# A nanobody against a 2OG-Fe oxidoreductase

The target is a 2OG-Fe oxidoreductase from Pseudomonadota: MLDAIRDRMEQLSGAKFNSCVLNRYQDGSQGMGWHSDPEAQGPHSVIASLSLGGERKFAFKHKLLDERRAIFLQHGQVIVMKGDTQRYWLHAVMRTSRPVGPRISLTFRDFPESEDWT

The starting binder is a 122-residue nanobody: EVQLQASGGGLVQAGGSLRLSCAASGSTSNIHTMAWYRQSPGKERELVAKSLDDLTVYADSVKGRFTISNDAAKNTVDLQMNSLKPEDTAVYYCNAVLTRWSGLSGSEVDVWGQGTQVTVSS

Modelled complex:
């Protein structure tokens, strides 16, 4: 099952992945705060995330400029972050007081080897 | 935890130059941006310059005179201050913005260094 999902995510994003992280959000009181993934640079820049279950707001905030963007990710939708996204943008899964069902995300990445960190 | 150590302040004649340096130590991998702010007596702290890699933002009052630069290998950010004027007299503060985690709960937070006095005499 995960191998087939990984293969589809690789087709959609044009990248190869060596990891998958699952996050569960039981309801709107749970989210993921503003952050970036600094290891996602150059050849490792592509991050693909599949959203399953409840609709959630996925937001971006520029690290330096006063710019924000957002998208609502619905069941079965995929967001692909690439290029310099992690260099210049923070992202978050926003909390909400609206009643929303559980959400699971499957996030695929290509982590660099430890000796590639410089 | 991240700590910021600023240095390089002092007394200088108008038209002169100073270079401020700020070094970050601790868990520095979550730092997103570094900046210099300043505060004159009786005034609010104001942004002087802010950097992210090769991107920079400057206050209008310092454009063309001040240059911010960073060194990711040393986790430092420097402020080169040229053509100094008496109105540049202030306490200068180094700032870093970072993510602090508690489980999945991340918060964007500001970390401040100790101020360093810059005094520009006429």
């Amino acid at each position: 099952m995960l191998d087939a999902i990984r293969d589809r995510m690789e087709q959609l994003s044009g990248a190869k992945f060596n990891s998958c992280v699952l996050n569960r959000y039981q309801d709107g009181s749970q989210g993921m705060g503003w952050h970036s993934d600094p290891e996602a640079q150059g050849p490792h820049s592509v991050i693909a995330s599949l959203s399953l279950g409840g609709e959630r707001k996925f937001a971006f905030k520029h690290k330096l400029l006063d710019e924000r963007r957002a998208i609502f990710l619905q069941h079965g939708q995929v967001i692909v972050m690439k290029g310099d996204t992690q260099r210049y943008w923070l992202h978050a899964v926003m909390r909400t007081s609206r009643p929303v069902g559980p959400r699971i995300s499957l996030t695929f990445r290509d982590f660099p080897e430890s000796e590639d960190w410089t | 935890e991240v700590q910021l150590q600023a240095s390089g302040g002092g007394l200088v004649q108008a038209g002169g130059s100073l270079r401020l340096s700020c070094a970050a130590s601790g868990s520095t991998s979550n730092i997103h941006t570094m900046a210099w702010y300043r505060q004159s007596p009786g005034k609010e702290r104001e942004l002087v310059a802010k950097s992210l890699d090769d991107l920079t933002v400057y206050a209008d009052s310092v454009k063309g005179r001040f240059t911010i630069s960073n060194d990711a290998a040393k986790n430092t950010v420097d402020l080169q201050m040229n053509s100094l004027k008496p109105e540049d007299t202030a306490v200068y503060y180094c700032n870093a913005v970072l993510t602090r985690w508690s489980g999945l709960s991340g918060s964007e937070v500001d970390v401040w260094g100790q101020g360093t006095q810059v005094t520009v005499s006429s």

Numbering is sequential along each chain, not by an antibody scheme. The binder's CDR1 and CDR2 loops meet target K63, L64, R87, Y88 and L90, while CDR3 runs beside the target loop from M32 to H35 and reaches K61, L90 and R95. All structures and outcomes here are computed predictions, unchecked by experiment.

Each candidate derives from the parent sequence, the best design so far.

## 1. G to Q at position 106

The predicted effect of this CDR3 mutation on binding, judged against the parent sequence, is a large reduction. G106 only grazes target G33 and W34, and the variant has no reliable pose. A long polar side chain may fit poorly against this loop. G106 stays.

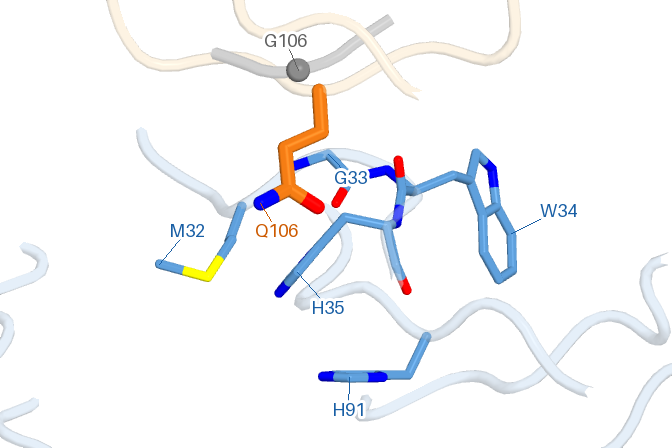
G to Q at position 106, overlaid on the parent pose, with the old side chain gray, the new one orange and target M32, G33, W34, H35 and H91 blue. Here and below, any dashes link polar atoms that lie close in one sampled model; the discussion ignores those that don't recur across predictions.

## 2. S to Q at position 105

Compared with the parent sequence, this CDR3 variant is predicted to bind about equally well. Both side chains hydrogen-bond to target R95. Glutamine also packs against it, and binder L55 gains contact with target L64, without evident benefit. S105 stays.

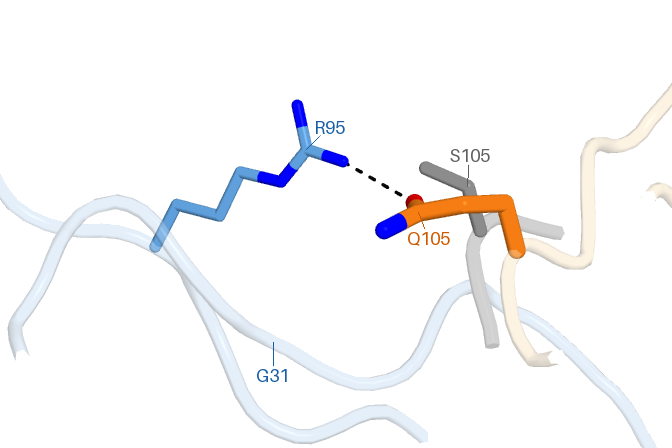
S to Q at position 105, beside target G31 and R95.

## 3. L to E at position 104

This CDR3 mutation is predicted to render the binder far less potent. L104 lightly brushes target N23 and G31 through G33, while the variant cannot be placed with confidence. Glutamate may bring its charge too close to backbone carbonyls. L104 stays.

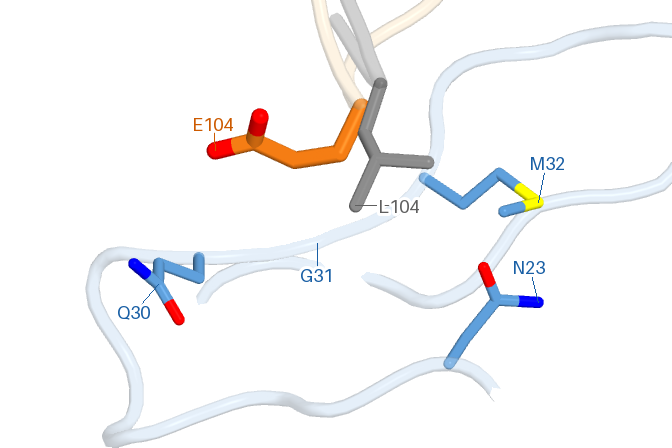
L to E at position 104, overlaid on the parent pose near target N23, Q30, G31 and M32.

## 4. L to Y at position 55

With this CDR2 mutation installed, the nanobody is expected to prove a much inferior binder. L55 rests against target Y88, and tyrosine leaves the binding mode uncertain. The spot may suit an aliphatic side chain better than a larger, rigid ring. L55 stays.

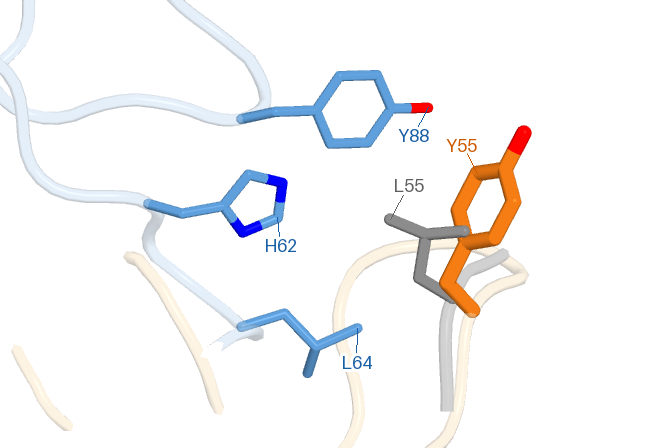
L to Y at position 55, beside target H62, L64 and Y88.

## 5. T to D at position 99

The computed effect of this CDR3 mutation is a steep loss of binding. T99 hydrogen-bonds to the backbone of target W34, whereas the variant finds no dependable pose. Aspartate adds a charge and lacks threonine's hydroxyl donor, and either could be responsible. T99 stays.

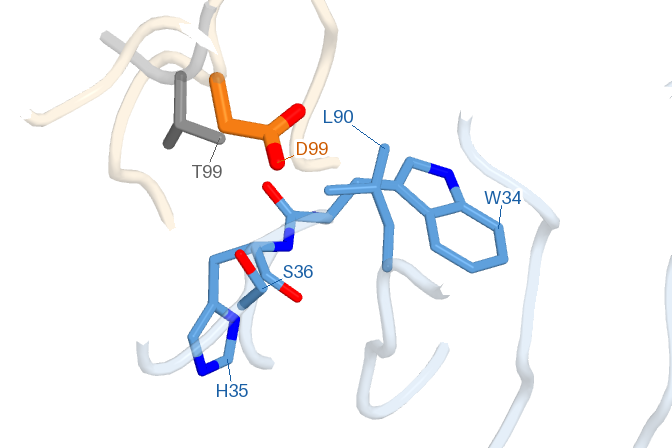
T to D at position 99, overlaid on the parent pose near target W34, H35, S36 and L90.

## 6. S to V at position 29

This CDR1 variant's modelled binding is judged roughly equivalent to that of the parent sequence. Neither residue holds a steady target contact, which probably explains the tolerance. Elsewhere, binder L55 picks up packing against target L64. The mutation is not kept.

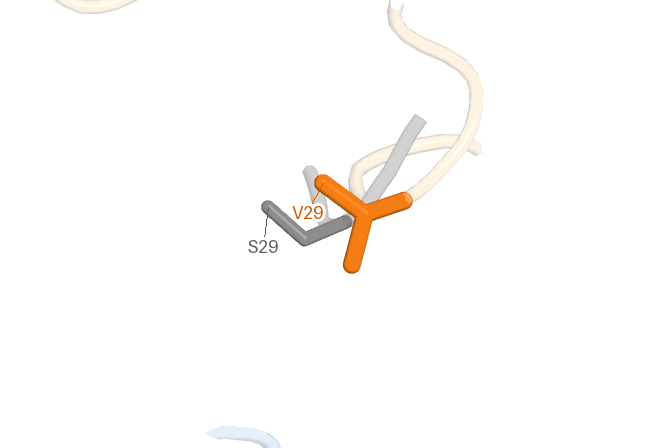
S to V at position 29, with no target residue near enough to draw.

## 7. K to V at position 50

This CDR2 mutation leaves the binder much weaker in prediction. K50 lies against target L64, and the variant lacks a credible placement. Lysine's long hydrocarbon stem can pack against leucine, and short, branched valine may not reach. K50 stays.

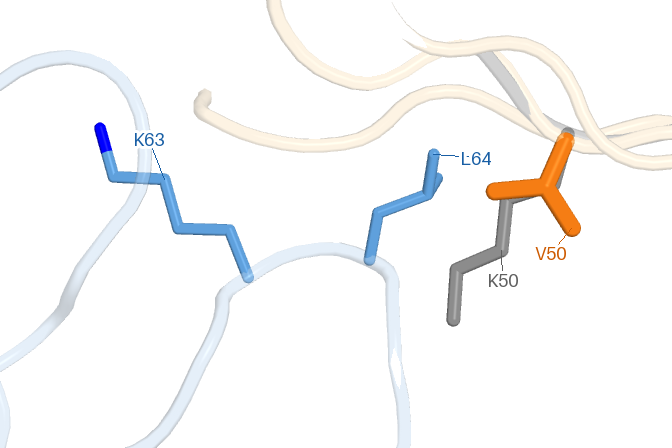
K to V at position 50, overlaid on the parent pose near target K63 and L64.

## 8. H to K at position 32, L to Y at 52 and L to G at 104

With these mutations installed, one in each CDR, the nanobody is expected to bind far worse. In the parent sequence, H32 meets target L90, L52 nestles against target K63, L64 and Y88, and L104 skims the target loop around M32. The variant has no reliable pose, and this candidate alone cannot apportion the loss. All three are dropped.

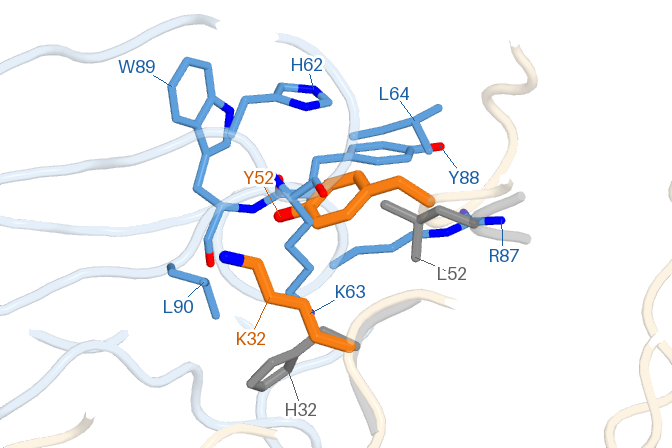
L to Y at position 52 and H to K at 32, overlaid on the parent pose near target H62 through L64 and R87 through L90.

## 9. S to F at position 29

The predicted effect of this CDR1 mutation on binding is essentially neutral. Phenylalanine reaches target P38, where serine has no lasting contact, but this apparently peripheral packing adds little. S29 stays.

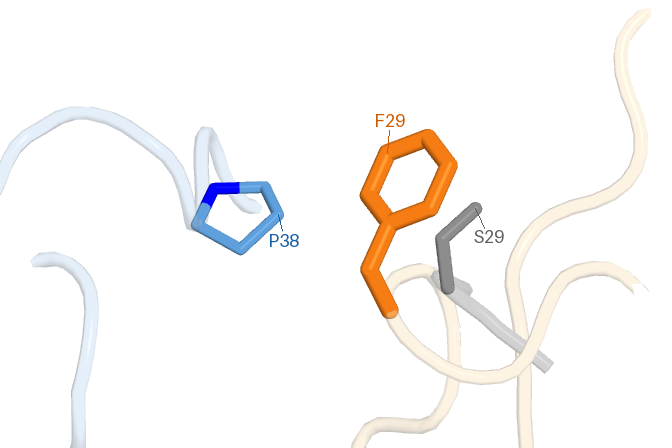
S to F at position 29, beside target P38.

## 10. D to W at position 53

Set against the parent sequence, this CDR2 variant is predicted to bind better. D53 packs against target R87 and forms a salt bridge with it. Tryptophan gives up the charge pair but contacts both R87 and Y88. Its broad ring suits arginine and aromatic neighbours, and that packing plausibly outweighs the salt bridge. W53 enters the parent sequence.

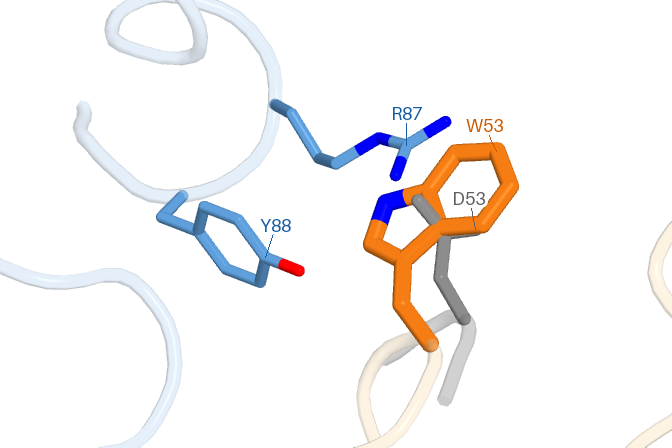
D to W at position 53, beside target R87 and Y88.

## 11. K to I at position 50

This CDR2 mutation is computed to render the binder far less potent. In the current parent sequence, K50 both packs against target L64 and hydrogen-bonds to its backbone. The variant's placement is uncertain. Like valine, isoleucine lacks lysine's reach and amino group, suggesting that hydrophobicity alone is insufficient. K50 stays.

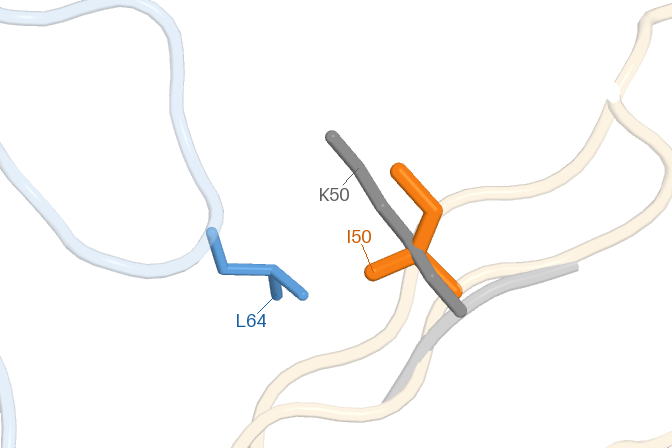
K to I at position 50, overlaid on the parent pose near target L64.

## 12. L to V at position 52, W to Q at 53 and V to L at 57

With these CDR2 mutations installed, the nanobody is expected to prove greatly inferior at binding. The original residues together cover target K63, L64, R87 and Y88, and no dependable pose survives their replacement. Reshaping this surface probably spoils its fit, though no single mutation can be blamed. None is kept.

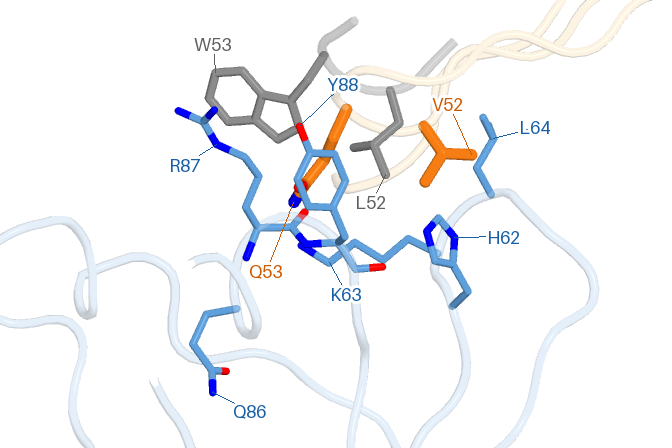
L to V at position 52 and W to Q at 53, overlaid on the parent pose near target H62 through L64 and Q86 through Y88.

## 13. L to Y at position 52

The modelled effect of this CDR2 mutation is a large reduction in binding. L52 fits against target K63, L64 and Y88, whereas the variant cannot be placed reliably, perhaps because tyrosine crowds this junction. The mutation could therefore account for candidate 8, although its companions there may also be harmful. L52 stays.

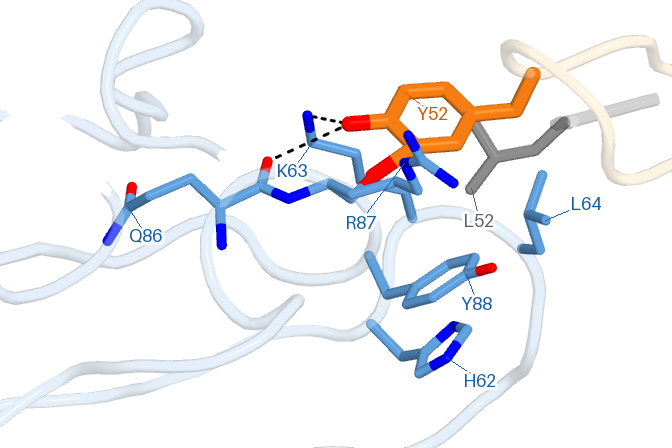
L to Y at position 52, beside target H62 through L64 and Q86 through Y88.

## 14. L to H at position 104

This CDR3 variant's predicted binding is judged about level with that of the parent sequence. L104 now packs against target M32 and shares a backbone-to-backbone hydrogen bond with target G33. Histidine preserves both, which may explain why it is tolerated where glutamate is not. Its extra hydrogen bond to target N23 brings no clear advantage, and L104 stays.

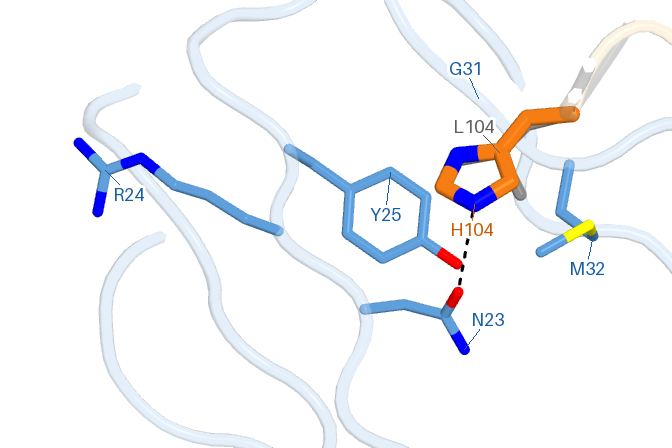
L to H at position 104, beside target N23, R24, Y25, G31 and M32.

## 15. G to P at position 106

This CDR3 mutation is predicted to render the binder more potent. Glycine makes only glancing contact, while proline packs against target M32, G33 and H35. Binder T99 also gains packing against H35, though binder K50 loses its hydrogen bond to target L64. Unlike glutamine, the compact ring seems to fill the available space, and it may stiffen CDR3. P106 is carried forward.

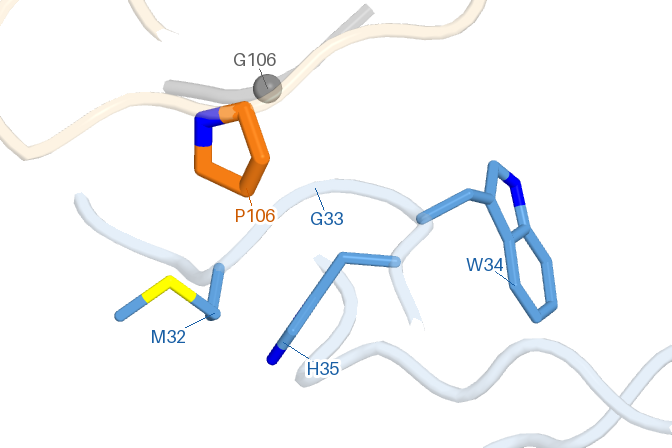
G to P at position 106, beside target M32, G33, W34 and H35.

## 16. T to A at position 56, V to A at 97 and S to R at 107

With these mutations installed, the nanobody is expected to prove a superior binder. In CDR2, position 56 only grazes target L64 before and after. In CDR3, position 97 has no steady target contact either way, and R107 has none where serine brushes target W34. Binder T99 loses its packing against target H35. The contacts do not explain the gain, and all three mutations are carried forward without individual credit.

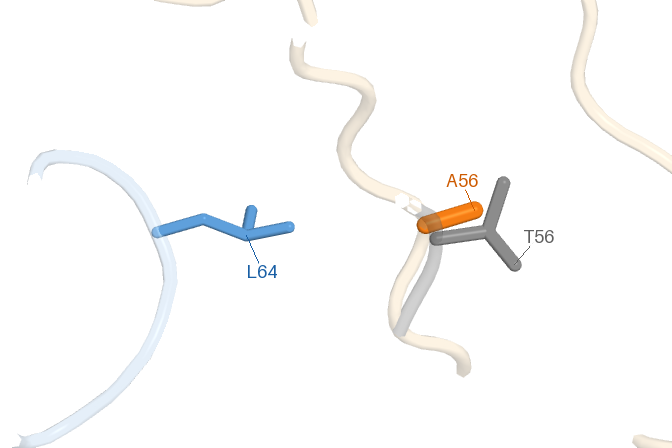
T to A at position 56, beside target L64.

## 17. S to F at position 51

The predicted effect of this CDR2 mutation on binding is a sharp reduction. Both residues make only marginal contact with target L64, so the interface offers no direct explanation. The bulky ring might disturb neighbouring binder K50 and L52. S51 stays.

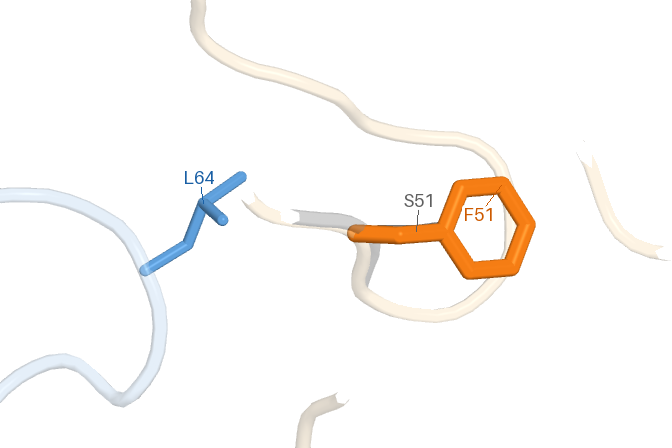
S to F at position 51, beside target L64.

## The resulting design

The best design overall is candidate 16: EVQLQASGGGLVQAGGSLRLSCAASGSTSNIHTMAWYRQSPGKERELVAKSLWDLAVYADSVKGRFTISNDAAKNTVDLQMNSLKPEDTAVYYCNAALTRWSGLSPREVDVWGQGTQVTVSS

It carries W53, A56, A97, P106 and R107, has a confidently modelled interface, and is predicted to bind far better than the starting nanobody.

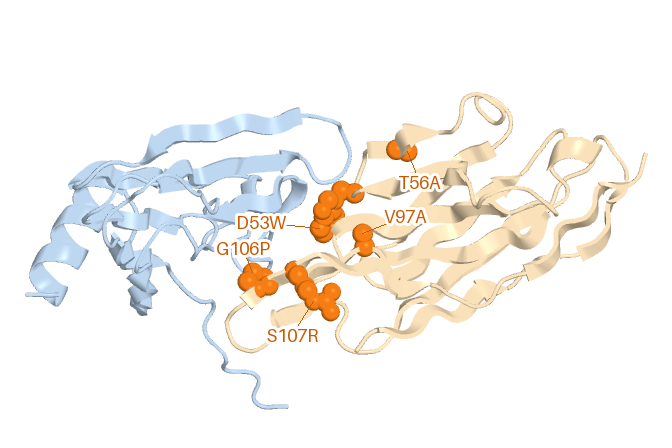
The final complex, with the target pale blue, the binder pale orange and side chains that differ from the start as orange spheres.

## What this target wants from a binder

The predictions favor a closely fitted CDR2 over target K63, L64, R87 and Y88. That means long lysine at binder position 50, leucines at 52 and 55, and broad, aromatic tryptophan at 53. Around them, binder D54 hydrogen-bonds to target Y88, V57 meets target L64, and H32 and T33 rest against target K63.

In CDR3, they favor compact proline at 106 against target M32, G33 and H35. Binder W101 also packs against H35, and E108 forms a salt bridge with target K61, though neither is tested by mutation. A56, A97 and R107 are supported only as a group.

The predictions disfavor valine or isoleucine at binder position 50, phenylalanine at 51, tyrosine at 52 or 55, aspartate at 99, glutamate at 104 and glutamine at 106. Extra contacts from positions 29, 104 and 105 make little difference, so the clearest predicted gains come from side chains shaped to fit target R87 and Y88 and the loop from M32 to H35.